# Redesigning a minibinder against a Treponema DUF5071 domain-containing protein

Target sequence: MSKLQDLSWDKDRKLQEEAITYFSNAENFDFNILIKNAPKKLMANLVEIIANKKVDEQYKSIDGLLYLLQDLSWPGSEKAISLLKTFPKEILLPPLENTLKEASKENDDIWLGNLKMLIKYHSFTKDDFKNIDLIQVLEKAAW

Starting binder: SSDPDLDALFALGRALHRQLSALFASRPFTRAEIIDAVNAAARPLRERVREEAERRGLSEEEVFELRVYVSRFARENREPFLAMHDANGSVFD

Predicted structure:
């Protein structure tokens, strides 16, 4: 069994904990790609692994954390929000703008609304954004 | 946590689900039309959550749980139809 598959919620807890420890100490994994391609049963443990990383390593995984806000019922989504709330505005802004652009392209109104929740929490203003087209996207989003 | 106000919200969600199911059974829809219809149906749910949160002074945790419900409503009411549309090879909105 690969270490990645041991992150599944249906695996024995000892196997899950060993895999979490392995990936928490590992380098050169792109958790953005892992989260975006993972079955739901791996998602919560992938977020746990990111949370165990040093903060500067957590910043590399913001795209994956923002991806999980598509559906707040997805495993790991609540913890992803908790992590994202701890990040400085200047670190969060570039991946947030890219994600808003993606969600707008897909007309994903719920995802946009969930992203707007972070915008309100961090007190972003329209002056913070480099791409002014996103201001209209945010005004259209519910929440 | 269950109470009469939450029961009304869930009843609205079930009614909107039935309306969407009937709509999507009535004719073929494009991907864009499916997304727009679900967005429109989810709007009164979001509005009800906002109104309840304000009226009752709900905590952030309580509001989050209601947002979880709305997120699931939108995904479950559109994803089967988007998957069916994508499997049939249509790429036009």

All structures and outcomes here are computed predictions, not laboratory measurements.

## Step 1: A42->S, R67->I

With A42->S and R67->I, predicted binding was much weaker than for the starting design, which remained the template (the best design so far). Binder R67, on helix 3, had hydrogen-bonded to the target's N114 and G113 backbone and lain against M117 and W143. Isoleucine has neither that reach nor side-chain donors. Binder A42, on helix 2, had only grazed target I110. No reliable pose emerged to show which change mattered.

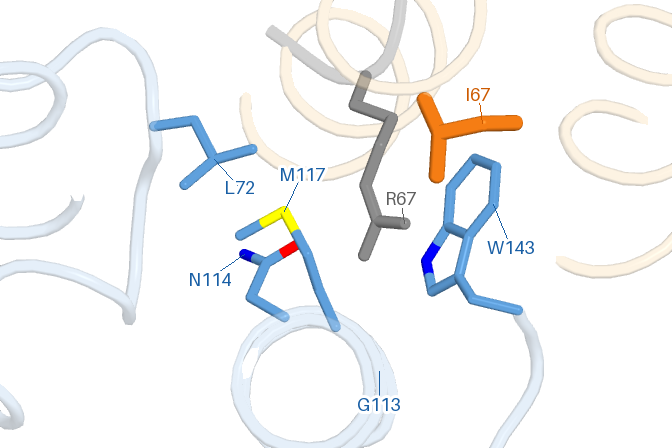
R67->I laid onto the earlier pose near target G113, N114, M117 and W143, with the old side chain gray, the new one orange and target residues blue. Dashes in these pictures mark polar contacts in a single prediction; only those that persist from model to model count as bonds in the text.

## Step 2: R72->T, R75->Q

R72->T with R75->Q ranked far lower, and the complex could not be placed with confidence. On helix 3, binder R72 had only brushed the target, whereas R75 had hydrogen-bonded to target Q70, rested against D71 and formed a salt bridge with D108. Glutamine can donate hydrogen bonds but carries no charge, so losing that bridge was a plausible cause.

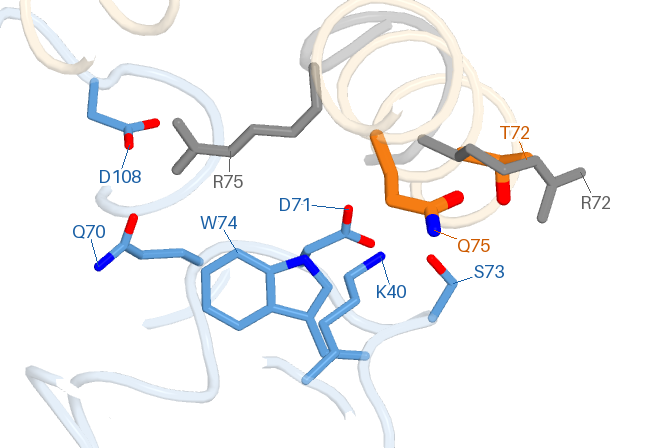
R75->Q and R72->T near target Q70, D71, S73 and D108.

## Step 3: R46->K, V70->F, R78->I

R46->K, V70->F and R78->I together were predicted to be strongly deleterious. Binder R46 and R78 had formed salt bridges with target D109 and D108, respectively, while V70 touched target W143. Lysine kept the charge, but isoleucine removed one, and phenylalanine may have crowded the tryptophan. Without a dependable pose, these remained guesses.

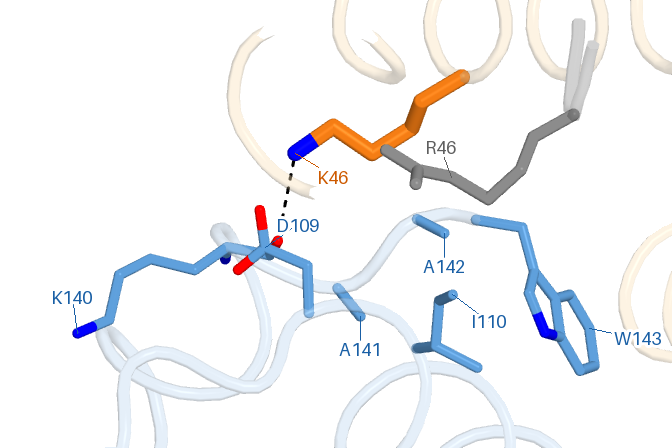
R46->K near target D109, I110, A142 and W143.

## Step 4: I35->M, D36->E, R67->V

The combination I35->M, D36->E and R67->V gave a much poorer predicted binder, with no settled pose. On helix 2, binder I35 had leaned on target N107 and D36 had hydrogen-bonded to it; both replacements were longer but chemically similar. The sharper change was at binder 67, where a short, branched valine probably could not span target M117 and W143.

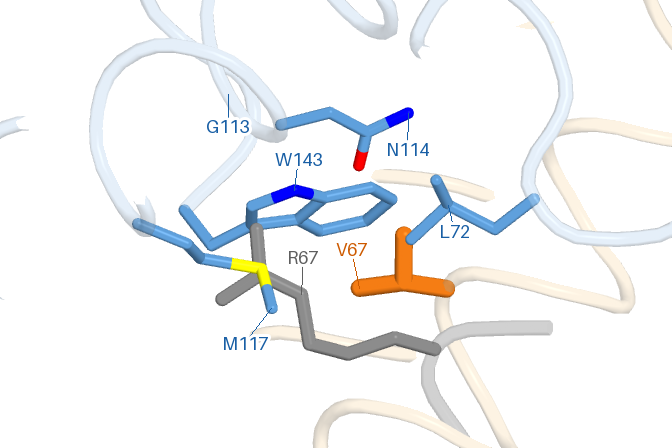
R67->V near target N114, M117 and W143.

## Step 5: N39->A, R72->K

Predicted binding fell sharply after N39->A and R72->K, leaving the pose uncertain. Binder N39, on helix 2, had hydrogen-bonded to the backbone of target N107 and contacted D109. Alanine gave up the amide that read this loop. Since the lysine preserved the charge at a marginal position, N39->A was the likelier cause, though it was not tested alone.

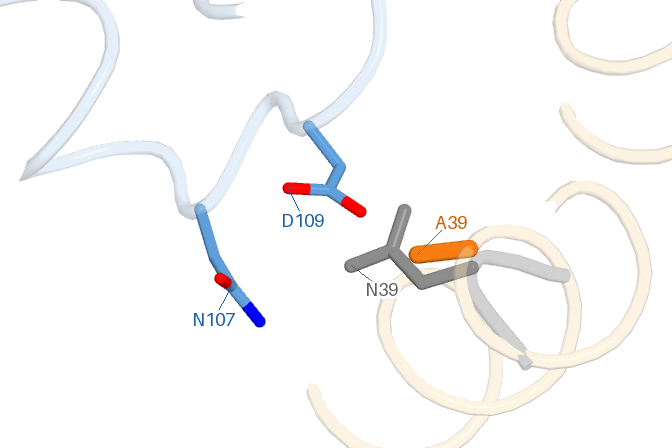
N39->A laid onto the earlier pose beside target N107 and D109.

## Step 6: A42->H, R67->M, V68->E

A42->H, R67->M and V68->E ranked lower, and the binder adopted a different pose. Its H42 reached target I110 and W143, more than alanine had managed. However, binder M67 retained only W143, losing M117 and the arginine's hydrogen bonds, and E68 kept target L72 but lost S73. A carboxylate beside leucine may also have suited the site less well than valine.

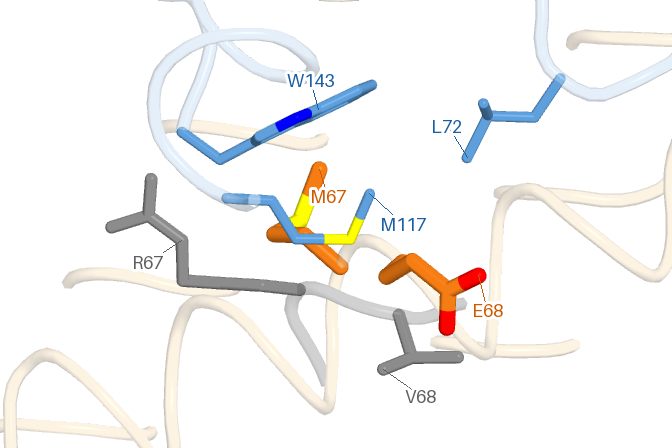
R67->M and V68->E near target L72, M117 and W143, with the old binder laid onto the new pose.

## Step 7: R43->H, R75->Y

For R43->H with R75->Y, the predicted effect was strongly negative, and no trustworthy pose resulted. Binder R43, on helix 2, had hardly met target D109, so there was little contact to lose. At binder 75, a rigid, neutral tyrosine could not reproduce arginine's salt bridge to target D108, which may explain the resemblance to step 2.

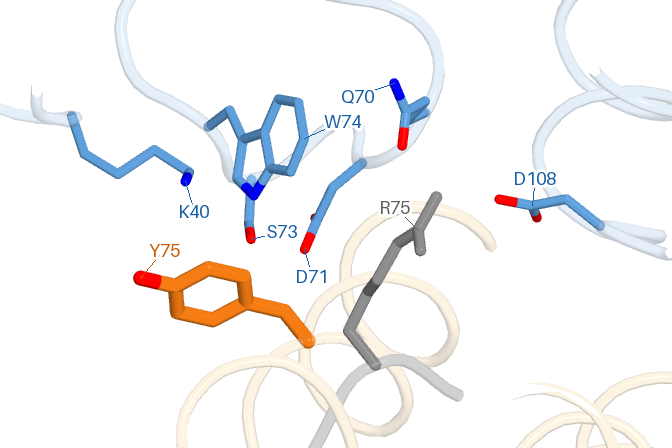
R75->Y near target Q70, D71, W74 and D108.

## Step 8: I35->V, F64->M

Changing I35->V and F64->M weakened predicted binding. Binder V35 still touched target N107. On helix 3, binder F64 had covered target L72, E78 and I81, but methionine left that patch for M117. Binder R78 gained some packing against target D108, yet this apparently did not compensate for losing the broad aromatic contact.

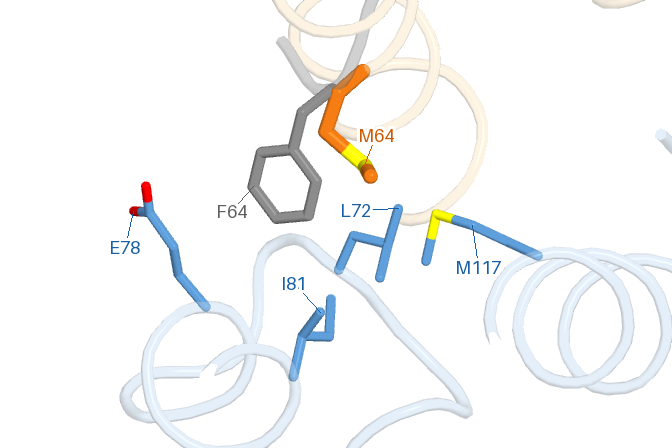
F64->M among target L72, E78, I81 and M117.

## Step 9: D36->T, R46->H, A74->I

D36->T, R46->H and A74->I made a far poorer predicted binder whose position was unresolved. The changes altered the binder's hydrogen-bond partner for target N107, replaced the arginine lying across I110, A142 and W143, and enlarged an alanine on helix 3 already touching I110. Crowding around target I110 was conceivable, but the effects could not be separated.

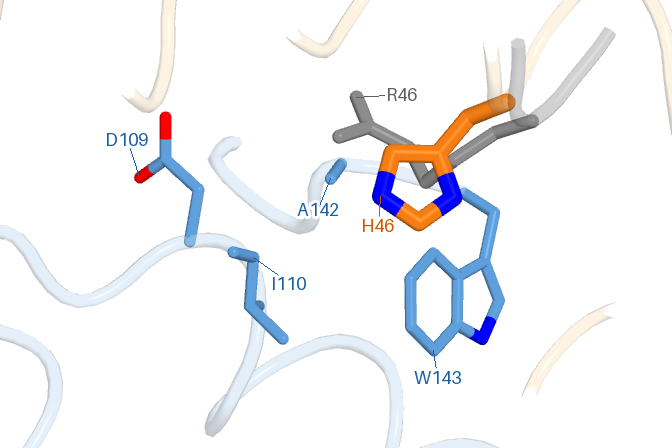
R46->H near target D109, I110, A142 and W143.

## Step 10: R46->W, F64->H, R78->Q

The variant carrying R46->W, F64->H and R78->Q ranked lower and lacked a reliable pose. Tryptophan put a large ring opposite target A142 and W143, histidine offered a more polar face to target L72 and I81, and glutamine removed the charge paired with target D108. Any of these could have contributed.

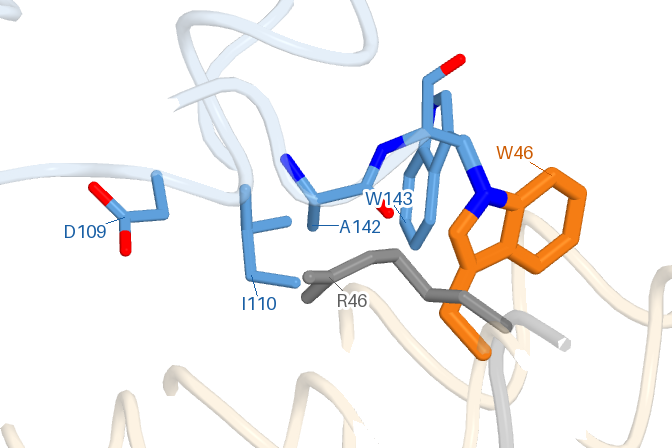
R46->W near target D109, I110, A142 and W143.

## Step 11: R67->K, R72->D

R67->K and R72->D were predicted to be highly deleterious, with no well-defined complex. Lysine preserved the charge at binder 67 but lacked the flat guanidinium group that can lie against a ring such as target W143. Meanwhile, binder D72 brought negative charge near target D71. Poorer packing and repulsion were both possible explanations.

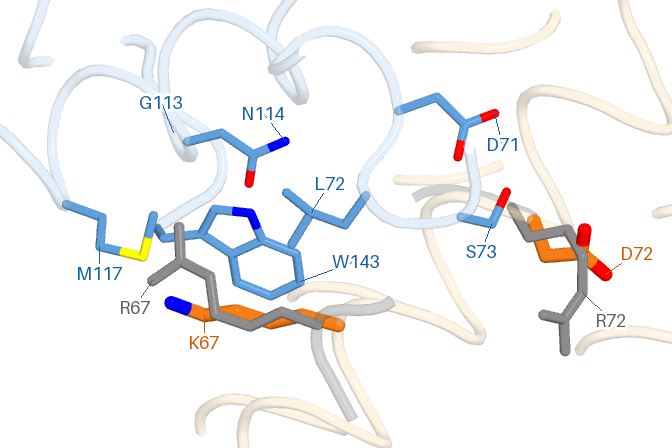
R67->K and R72->D near target D71, S73, M117 and W143.

## Step 12: R50->Q, A74->S, R75->Q

Predicted binding was far weaker with R50->Q, A74->S and R75->Q, and the pose was again uncertain. Binder R50 had only skimmed target A142 and W143. Serine at binder 74 put a hydroxyl beside the nonpolar target I110. The change shared with step 2 was R75->Q, adding to the suspicion that target D108 needed this arginine.

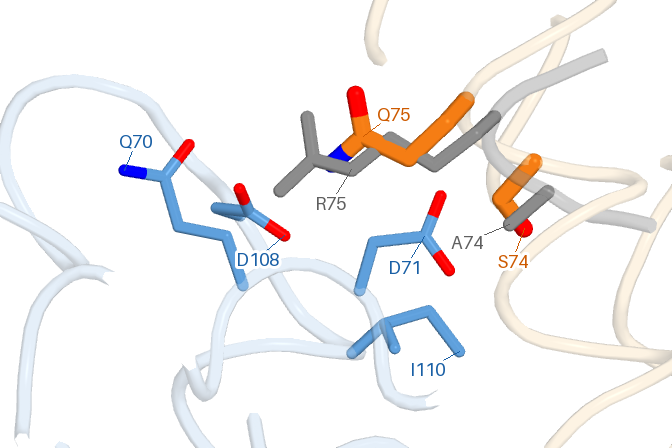
R75->Q and A74->S near target Q70, D71, D108 and I110.

## Step 13: A22->P, F64->D, S71->N

A22->P, F64->D and S71->N ranked much lower, without a convincing pose. Binder A22 made no lasting target contact, but proline could have disrupted helix 1. Aspartate at binder 64 replaced a ring with a negative charge beside target E78, and asparagine added bulk where binder S71 had fitted against target D71 and L72. Each was a plausible liability.

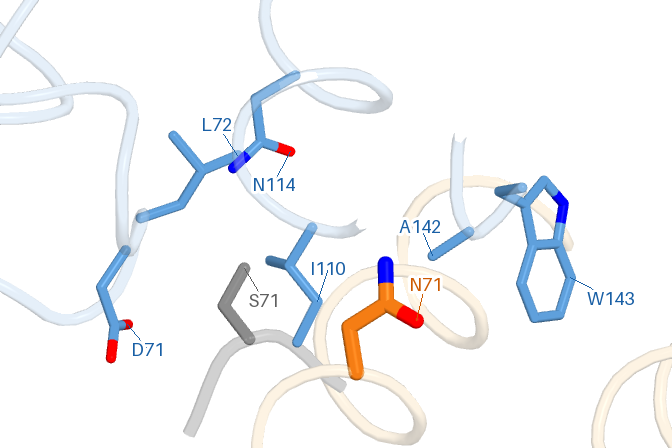
S71->N near target D71, L72, I110 and N114.

## Step 14: R43->H, R46->A

R43->H with R46->A gave much stronger predicted binding and became the new template. Binder H43 hydrogen-bonded to target D109 and nestled against D109 and A142, where arginine had made only glancing contact. Binder A46 surrendered the D109 salt bridge and the I110 contact but still touched target A142 and W143.

Elsewhere, binder A42 settled against target I110, and R78 gained packing on D108 and a hydrogen bond to the N107 backbone. Binder D36 lost its bond to target N107, R67 its bond to G113, and V49 its contact with W143. Perhaps the small alanine let helix 2 sit closer while histidine took over D109, although neither change was isolated. The same histidine had been present in step 7, pointing further toward R75->Y as the problem there.

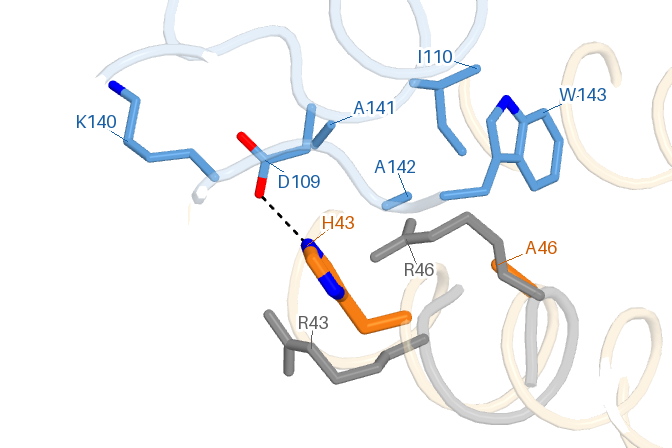
R46->A and R43->H near target D109, I110, A142 and W143.

## Step 15: L6->V, R67->M

Adding L6->V and R67->M to the new template had a large negative predicted effect and left no credible pose. Binder L6, on helix 1, had no persistent target contact. Binder R67 had still bridged target M117 and W143, and methionine, though long and flexible, lacked its planar, charged tip. That made position 67 the more obvious suspect.

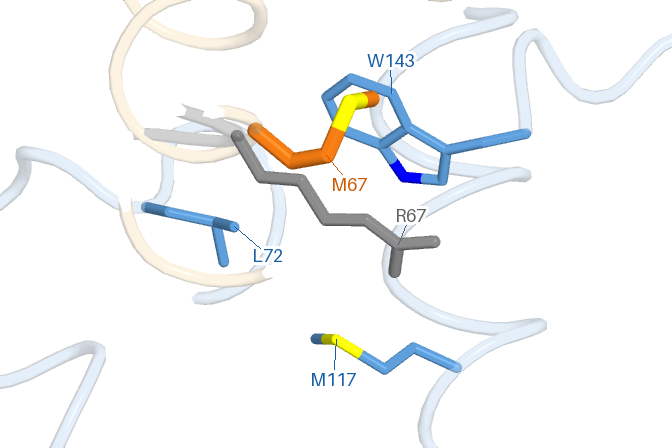
R67->M laid onto the earlier pose near target L72, M117 and W143.

## Step 16: H43->N, A46->V, F64->S

H43->N, A46->V and F64->S produced a poorer predicted binder. Its V46 still touched target A142 and W143, but N43 and S64 made no stable contacts, presumably being too small to replace the rings. Binder A42 also lost target I110, and S71 lost a hydrogen bond that the template had made to target N114. A salt bridge from binder R31 to target E106 did not offset these losses.

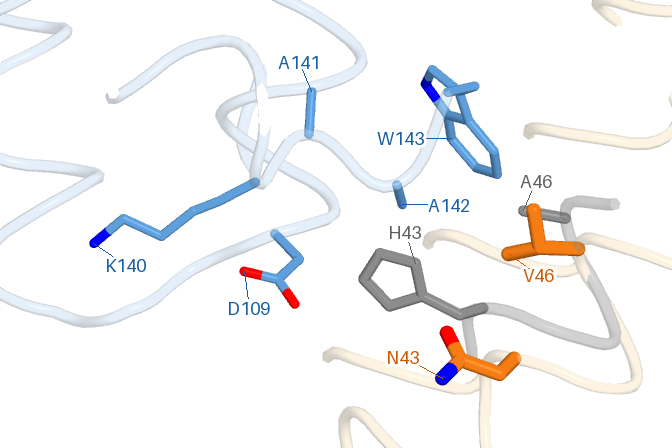
A46->V and H43->N near target D109, A142 and W143.

## Step 17: S2->G, E65->P

S2->G and E65->P were predicted to be roughly neutral, so the template was kept. Neither binder position, one in the N-terminal loop and the other on helix 3, held a steady target contact before or after. Binder V49 regained target W143. Proline usually strains a helix, but no net cost appeared here.

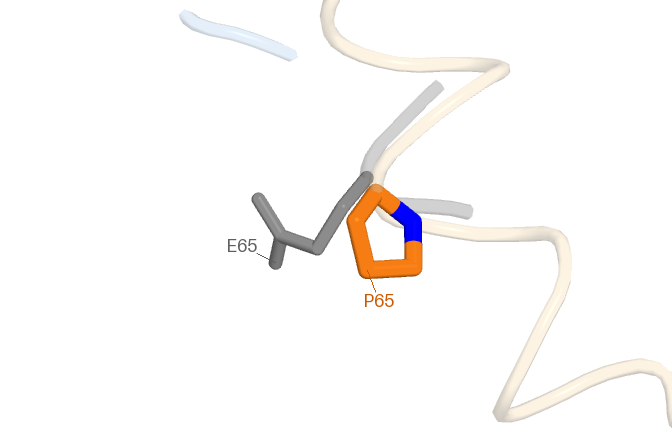
E65->P, with no target residue close enough to be drawn.

## Step 18: L6->V, P44->V, H85->R

L6->V, P44->V and H85->R ranked higher, and all were carried into the template. None of these positions consistently touched the target before or after, so direct contacts did not explain the gain. Binder D36 recovered its hydrogen bond to target N107 and H43 gained one to the K140 backbone, while S71 lost its bond to N114. Removing proline from helix 2 may have helped position H43, though that was not tested separately. The tolerance of L6->V here cast more suspicion on R67->M in step 15.

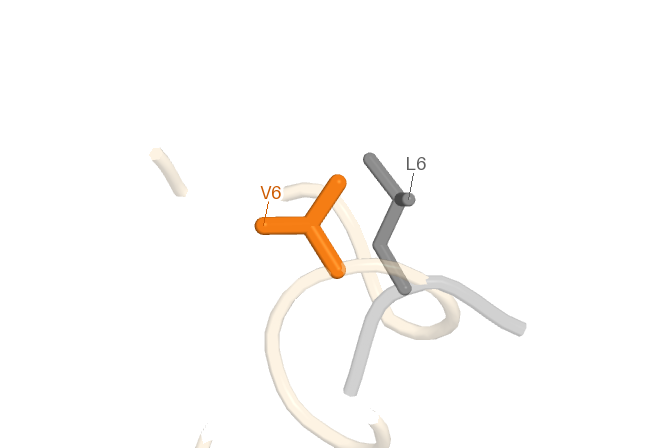
L6->V, with no target residue close enough to be drawn.

## Step 19: G57->R, R67->M, P80->Y

With G57->R, R67->M and P80->Y, predicted binding was weaker and the template stood. Binder positions 57, in a loop, and 80, on helix 3, stayed clear of the target. As in step 6, binder M67 kept target W143 but lost M117. Binder A46 and V70 also lost W143, and H43 lost its bond to target K140. Hydrogen bonds gained from binder S71 to target N114 and from R75 to Q70 did not compensate, suggesting that packing around the tryptophan mattered more.

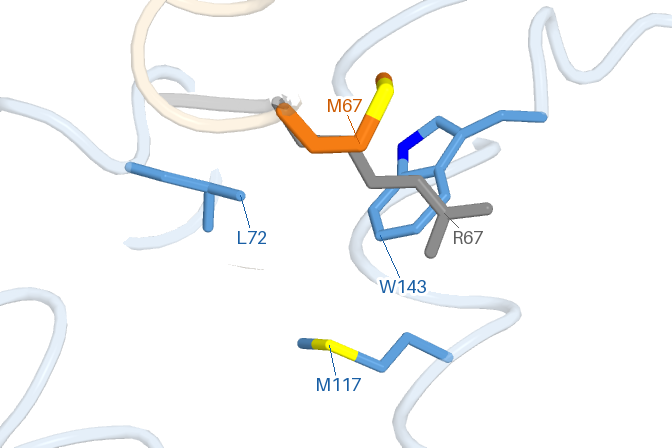
R67->M near target L72, M117 and W143.

## The final design and what the target wants

The best design came from step 18 and carried L6->V, R43->H, P44->V, R46->A and H85->R. It ranked far higher than the start, with a confidently predicted interface.

Final binder: SSDPDVDALFALGRALHRQLSALFASRPFTRAEIIDAVNAAAHVLAERVREEAERRGLSEEEVFELRVYVSRFARENREPFLAMRDANGSVFD

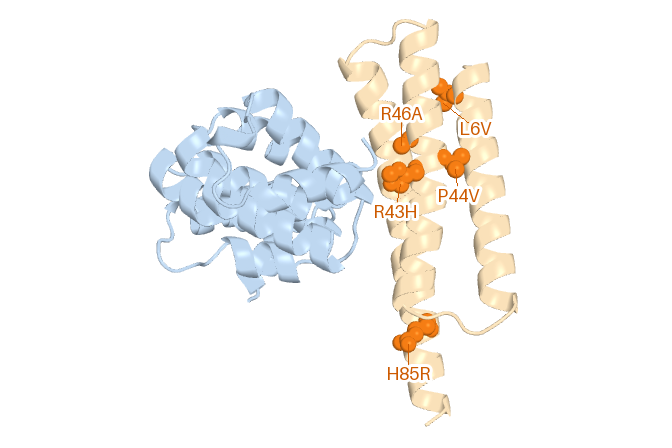
The final complex, with the target pale blue, the binder pale orange and side chains that differ from the start as orange spheres.

Because changes always came in groups, preferences at single positions remained inferences. On binder helix 2, the predictions favored histidine at 43, hydrogen-bonding to target D109 and the K140 backbone, paired with a small alanine at 46 against A142 and W143. Binder I35, D36 and N39 supplied packing and hydrogen bonds at target N107.

On binder helix 3, they favored an aromatic phenylalanine at 64 over target L72, E78 and I81, and arginine at 67 across M117 and W143. Arginines at binder 75 and 78 complemented the acidic stretch, finally forming salt bridges with target D108 and E106, respectively. Compact side chains filled the close contacts: binder A42 and A74 at target I110, V68 and S71 at L72, and V70 at W143.

The predictions argued against replacing binder F64, R67, R75 or R78, since every variant that did so ranked lower. They also counseled caution about removing the amide at binder 39, placing bulky rings at 46, or adding negative charge near the target's acidic residues.